The target was a polyketide synthase, or one domain of it: MPVQLTATEIEQWLVGRVVAYGKIQADDFTVDTPLAELGLDSVYALTLCGDIEDEFQLEVDPTIVWDHPTIRELAEGILQRAEE

The starting nanobody, numbered sequentially rather than by antibody convention, was: QVQLQESGGGLVQAGGSLRLSCTTSGFTLAIVAVSWFRQAPGEEREFVGAIRRIIGNTDYADSVKGRFTISRDNAKNTFYLQMNSLKTEDTAVYYCAAKIIYPRTYSNEEDYDYWGQGTQVTVSS

Computed backbone of the complex, before any changes:
Amino acid sequence: MPVQLTATEIEQWLVGRVVAYGKIQADDFTVDTPLAELGLDSVYALTLCGDIEDEFQLEVDPTIVWDHPTIRELAEGILQRAEE
Amino acid sequence: QVQLQESGGGLVQAGGSLRLSCTTSGFTLAIVAVSWFRQAPGEEREFVGAIRRIIGNTDYADSVKGRFTISRDNAKNTFYLQMNSLKTEDTAVYYCAAKIIYPRTYSNEEDYDYWGQGTQVTVSS
Repeated sequence: MPVQLTATEIEQWLVGRVVAYGKIQADDFTVDTPLAELGLDSVYALTLCGDIEDEFQLEVDPTIVWDHPTIRELAEGILQRAEE
Repeated sequence: QVQLQESGGGLVQAGGSLRLSCTTSGFTLAIVAVSWFRQAPGEEREFVGAIRRIIGNTDYADSVKGRFTISRDNAKNTFYLQMNSLKTEDTAVYYCAAKIIYPRTYSNEEDYDYWGQGTQVTVSS
């Protein structure tokens, strides 16, 4: 099957990462909840950047998390970088 | 939070083929990779192969390369182990396992958070 990368797929992937890192459940936030409210600190921001690089084979630095402060915005940022 | 269930095990003659399924449920969006392990009686559990859930990259133990193929159907939350050219030494209980954290390697069973109950594969001569 061809791999089709969409913003929605990246949003779902990010939801999975947030749940996997923290002790927050999927029904306690949305893709528009500010990432700061999801318990992301410098440790989790660095972990997320590493996971983005591993999954999508991109090079990112932690500023991507601060520049895109919600899951929805971060998914668009990842997709834009993946299409370059 | 994630549950796995293997199916498809059974008795098969050497040289034959068998396909195992691993159906995942629960919070499957967190799964990074699914791996197959096997354990023969009196032996340590050994890595068979792994597949990344999103990208679909695979890795295999040397003893099964070229004979076994792992695939996935993300729409069905199901992962498959196609075993061809089976040998009597492939006789074992086969387990699928899921990990939710990115590892440096996929072959270390200690990195897998969730495990199925196993399915018996018996290869007769």

All structures and binding effects here were computed, not measured, and may be mistaken.

The first step was Arg52Thr, in the binder's CDR2. Arg52 formed a salt bridge with target Glu55 and a hydrogen bond to the backbone of target Asp54. The mutation was predicted to be harmful, so the starting design remained the parent sequence, the best so far and the basis for the next step. No reliable binding pose emerged, but threonine was probably too short to reach this acidic patch.

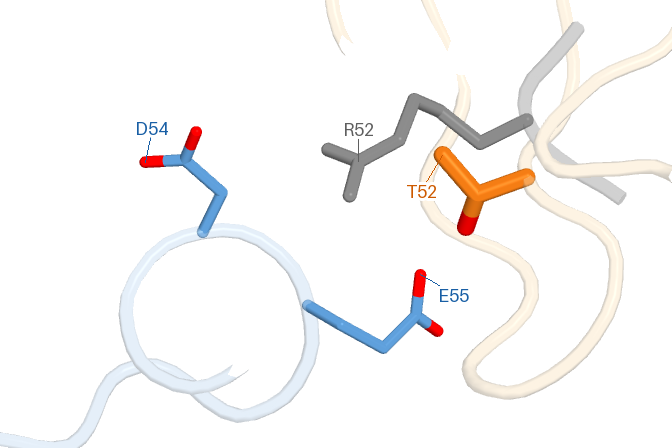
Arg52Thr near target Asp54 and Glu55, with the old side chain gray, the new one orange and target residues blue. Here and below, any dashes link polar atoms that lie close in one sampled model; the text goes by what most predictions agree on, which may be fewer bonds.

Step 2 combined Val32Trp + Ile55Met. In CDR1, Val32 only grazed target Arg17, while Ile55 in CDR2 rested against target Glu55. The pair was predicted to be very harmful and was dropped. The complex could not be modelled with confidence. Tryptophan may have crowded its surroundings, though neither mutation was tested alone.

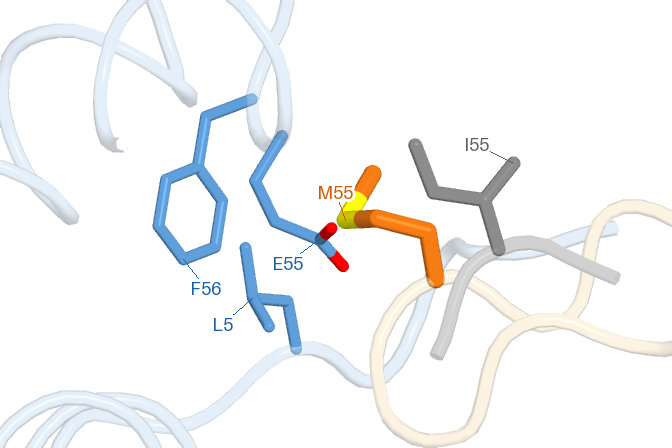
Ile55Met beside target Leu5, Glu55 and Phe56.

Step 3, Ala30Glu, changed a CDR1 residue whose backbone hydrogen-bonded to target Arg17. It was predicted to be harmless but no improvement, and the parent sequence stood. The bond survived, as expected for one that does not use the side chain. Glutamate gained no salt bridge to Arg17, and binder Ile55 lost its packing against target Glu55.

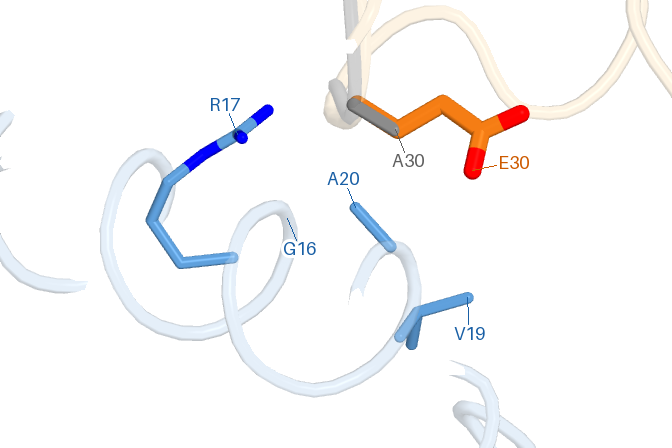
Ala30Glu with target Gly16, Arg17, Val19 and Ala20.

In step 4, Leu29Asp replaced a CDR1 leucine that lay against target Gln12. The prediction was strongly harmful, and leucine stayed. With no dependable pose to inspect, one possible explanation was that short aspartate held a charge close to the target helix while offering little surface for packing.

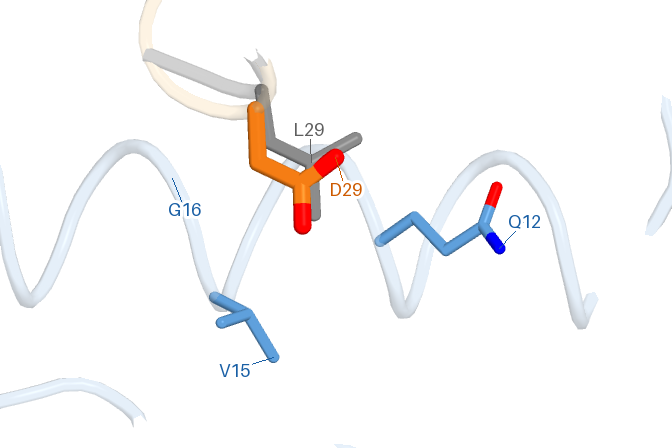
Leu29Asp near target Gln12, Val15 and Gly16.

Step 5 was Ala30Gln + Tyr102Arg. Ala30 had its backbone bond to target Arg17. Tyr102, in CDR3, hydrogen-bonded to target Trp13 and Glu55 and packed against both, as well as Arg17, Asp51 and Asp54. Predicted to be very harmful, the pair was discarded. The binder's placement became uncertain. Losing so well connected a ring was a plausible cause, but the glutamine could have contributed.

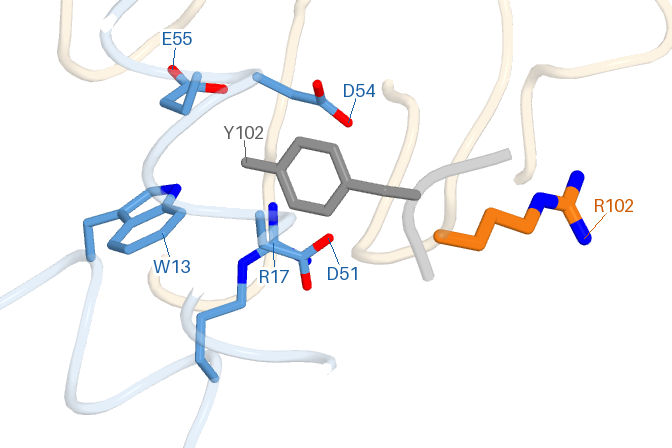
Tyr102Arg among target Trp13, Arg17, Asp51, Asp54 and Glu55.

Step 6, Leu29Asn + Ala30His, altered the CDR1 neighbors that touched target Gln12 and Arg17, respectively. A severely harmful effect was predicted, leaving the parent sequence unchanged. No trustworthy pose was found. Asparagine is as short as aspartate but neutral, hinting that charge was not the whole problem at position 29, although the accompanying histidine prevented a firm conclusion.

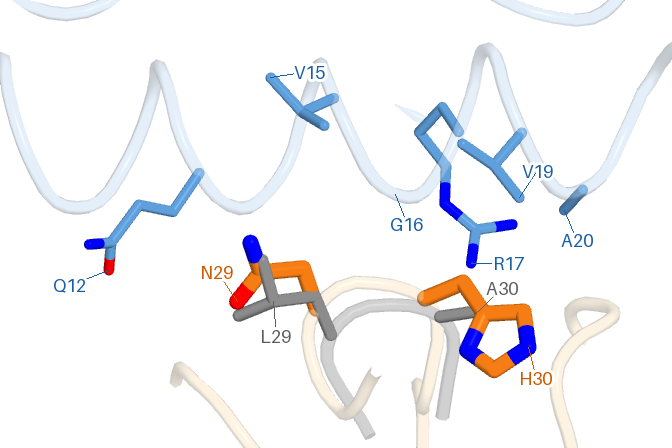
Leu29Asn + Ala30His facing target Gln12, Val15, Gly16, Arg17, Val19 and Ala20.

Leu29Glu, in step 7, again replaced the leucine lying on target Gln12. It came out as harmless in the prediction, with no gain, and was not kept. Glutamate made only glancing contact with target Gln12 and Gly16. Its extra methylene, compared with aspartate, may have let the charge reach solvent, so the position apparently did not require a hydrophobic residue.

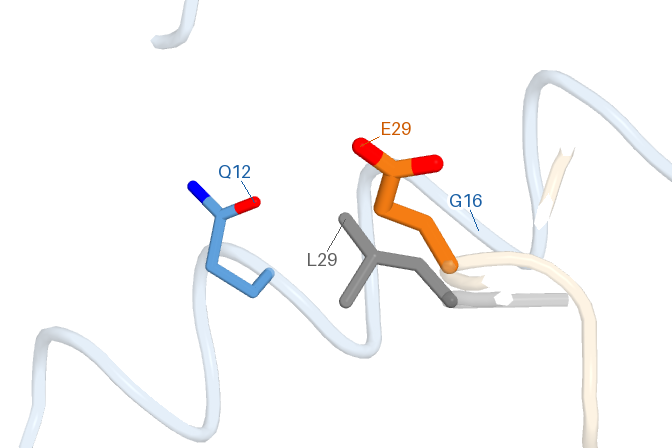
Leu29Glu beside target Gln12 and Gly16.

Step 8 made the single mutation Tyr102His, at the ring that bridged target Trp13 and Glu55. This was predicted to be harmful, and tyrosine was retained. The resulting pose was unreliable. Histidine is aromatic and can form hydrogen bonds, but it probably could not reach the partners of the tyrosine hydroxyl.

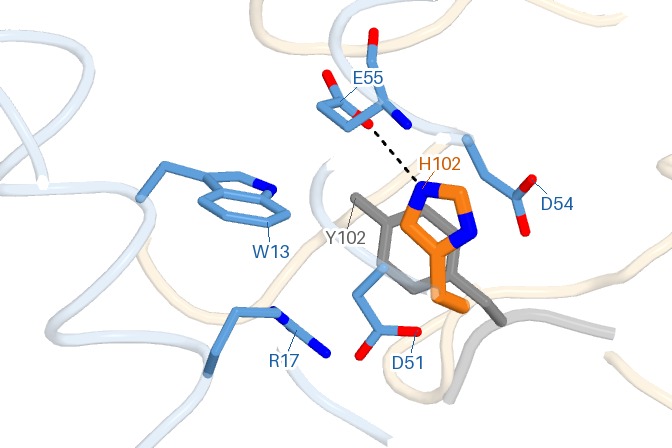
Tyr102His with target Trp13, Arg17, Asp51, Asp54 and Glu55.

Step 9 paired Ile55Leu + Ile101Asn. Binder Ile55 leaned on target Glu55, whereas Ile101 in CDR3 had no consistent target contact. Together they were predicted to be helpful, and both entered the parent sequence. Leu55 lightly brushed target Val3, Leu5 and Glu55, and Asn101 found no lasting partner on the target. These contacts did not explain the gain, and neither mutation could be credited alone.

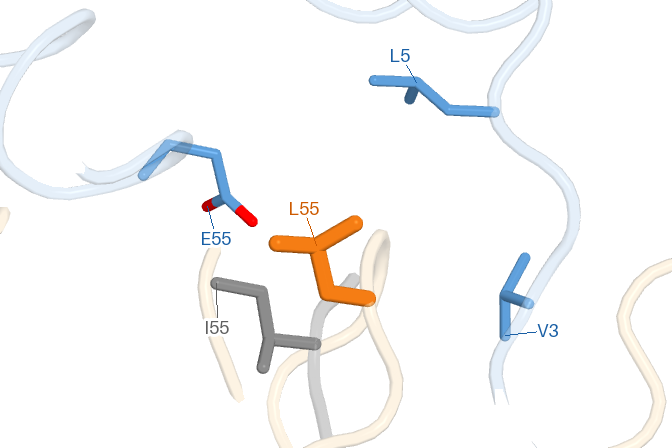
Ile55Leu near target Val3, Leu5 and Glu55.

In step 10, Ala30Ser added a hydroxyl to the residue whose backbone bonded to target Arg17. The mutation was predicted to be helpful and was carried forward. Serine kept that bond, packed against target Gly16 and added a hydrogen bond to its backbone. Glycine leaves the main chain of a helix exposed, which likely suited a small polar side chain able to approach closely.

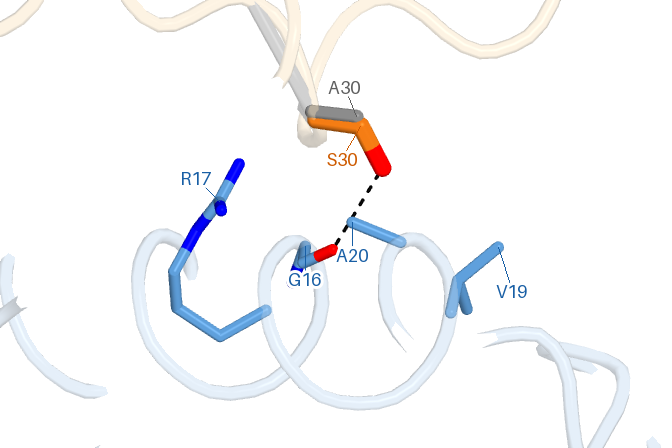
Ala30Ser alongside target Gly16, Arg17, Val19 and Ala20.

Step 11 was Leu29Tyr, at a leucine that now touched both Gln12 and Val15 of the target. Predicted to be harmful, it was set aside. Tyrosine kept the Gln12 contact but lost Val15, although binder Ile100 gained packing against target Ala20. The rigid ring may have fitted this helix surface less well than a more flexible chain of medium length.

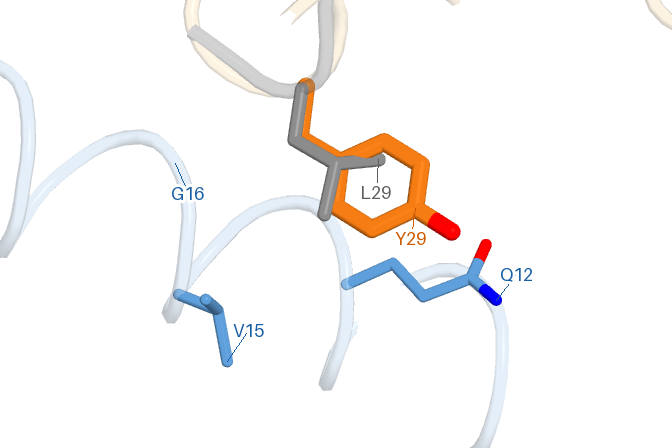
Leu29Tyr next to target Gln12, Val15 and Gly16.

Step 12, Lys99Val, changed a CDR3 residue with no persistent contact with the target. A helpful effect was predicted, and Val99 joined the parent sequence. Valine did not engage the target either, so the contacts offered no explanation. A β-branched residue might have steadied the loop carrying binder Ile100 and Tyr102.

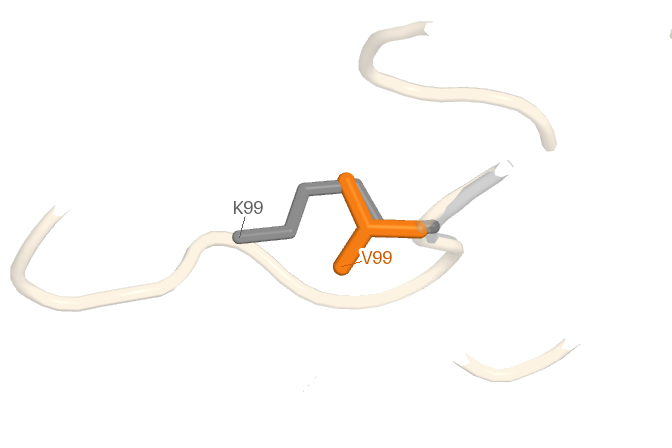
Lys99Val, with no target residue close enough to be drawn.

Step 13 introduced Ser30Trp + Asn57His. Ser30 hydrogen-bonded to target Gly16 and Arg17, while Asn57 in CDR2 had no regular target partner. The combination was predicted to be highly harmful and was not adopted. It yielded no convincing pose. Tryptophan removed the serine hydroxyl and may have been too bulky so near the helix, but its effect could not be separated from that of the histidine.

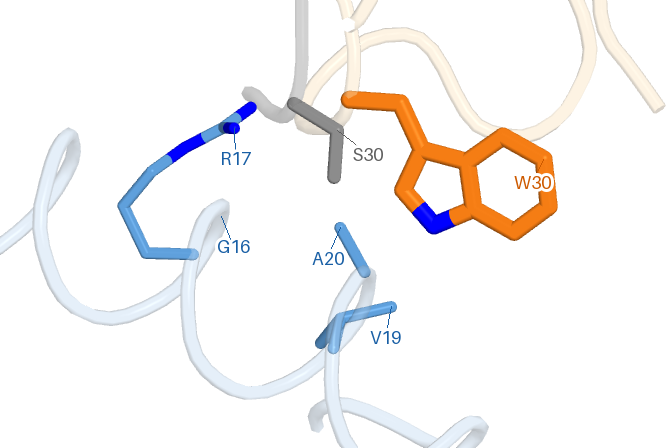
Ser30Trp facing target Gly16, Arg17, Val19 and Ala20.

Step 14, Ser30Leu + Tyr102Arg, replaced both the serine bonded to target Gly16 and the tyrosine bonded to target Trp13 and Glu55. It was predicted to be very harmful, and the parent sequence was kept. Leu30 preserved the backbone bond to target Arg17 but traded Gly16 for packing on Val19 and Ala20. Arg102 formed a salt bridge with target Asp51 and touched Gly50 and Asp54, abandoning Trp13, Arg17 and Glu55.

Elsewhere, target Asp54 gained a salt bridge from binder Arg52 and a hydrogen bond from binder Tyr106. Binder Leu55 met target Phe56, and binder Phe27 lost target Gly16. The new contacts, salt bridges included, apparently did not make up for those given up.

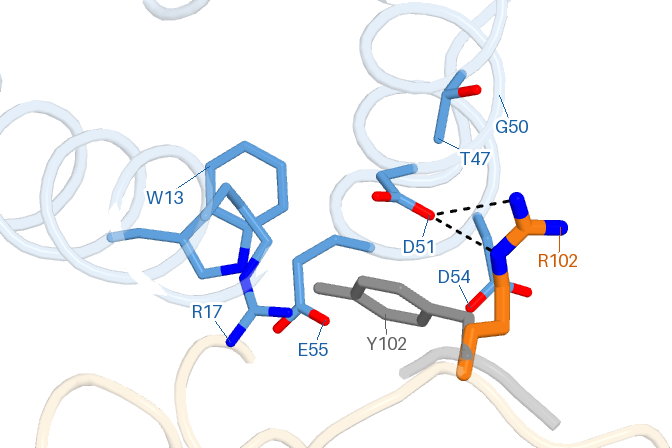
Tyr102Arg amid target Trp13, Arg17, Thr47, Gly50, Asp51, Asp54 and Glu55.

In step 15, Ile54Thr changed a CDR2 residue that sat against target Glu9, Trp13 and Glu55. The prediction was harmless, about level with the parent sequence, which kept its isoleucine. Threonine held on to Glu9 and Trp13 but lost Glu55. Its similar β-branched shape probably preserved the packing that mattered.

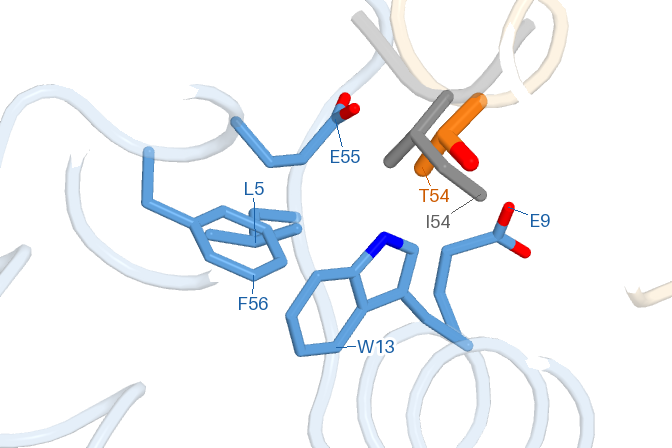
Ile54Thr near target Leu5, Glu9, Trp13, Glu55 and Phe56.

Step 16 was Tyr102Trp, enlarging the ring that lay among target Trp13, Arg17, Asp51, Asp54 and Glu55. It was predicted to be severely harmful and was rejected. The binder could no longer be placed with confidence. Aromatic character alone seemed insufficient, since tryptophan is bulkier and cannot offer a hydroxyl where tyrosine did.

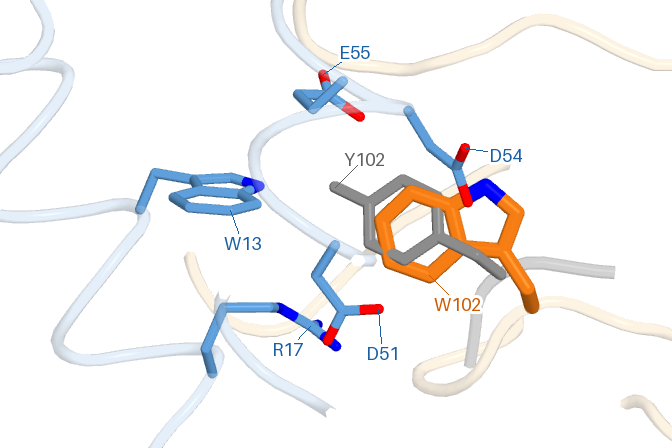
Tyr102Trp among target Trp13, Arg17, Asp51, Asp54 and Glu55.

The best design overall carried Ala30Ser + Ile55Leu + Lys99Val + Ile101Asn. It was predicted to be far better than the start, and its interface was modelled with confidence.

Its sequence was: QVQLQESGGGLVQAGGSLRLSCTTSGFTLSIVAVSWFRQAPGEEREFVGAIRRILGNTDYADSVKGRFTISRDNAKNTFYLQMNSLKTEDTAVYYCAAVINYPRTYSNEEDYDYWGQGTQVTVSS

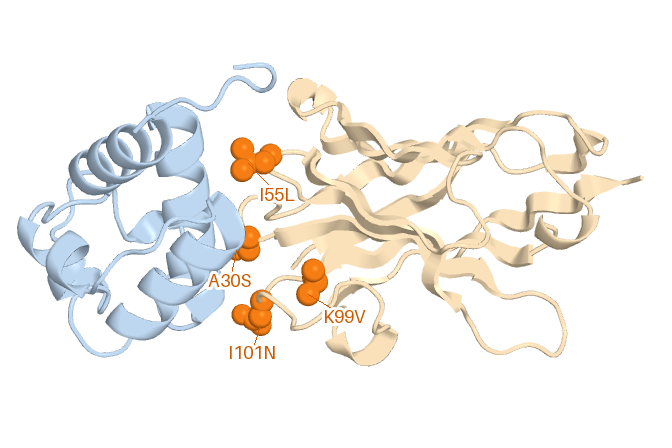
The whole final complex, with the target pale blue, the binder pale orange and side chains that differ from the start as orange spheres.

The predictions favored a binder that kept Tyr102, its ring packed among target Trp13, Arg17 and the acidic patch, with hydrogen bonds to Trp13 and Glu55. They also favored small, polar serine at binder position 30, against target Gly16. Target Arg17 was held by the backbones of binder Ser30 and Ile100, and the latter also touched target Ala20. Long, positively charged Arg52 was preferred to threonine, although the final model retained only its bond to the target Asp54 backbone.

Binder position 29 suited a medium-length chain, leucine or glutamate, and position 54 accepted either isoleucine or threonine beside target Trp13. Binder Phe27 covered target Gly16, Val19 and Ala26 but was never varied. Val99 and the Leu55 and Asn101 pair were favored despite making little or no target contact. The predictions argued against replacing Tyr102, even with another aromatic, against shortening Arg52, and against aspartate or tyrosine at position 29. Larger residues at position 30 deserved caution: glutamate brought no gain, and the others were predicted to be harmful in pairs, where their own share remained unknown.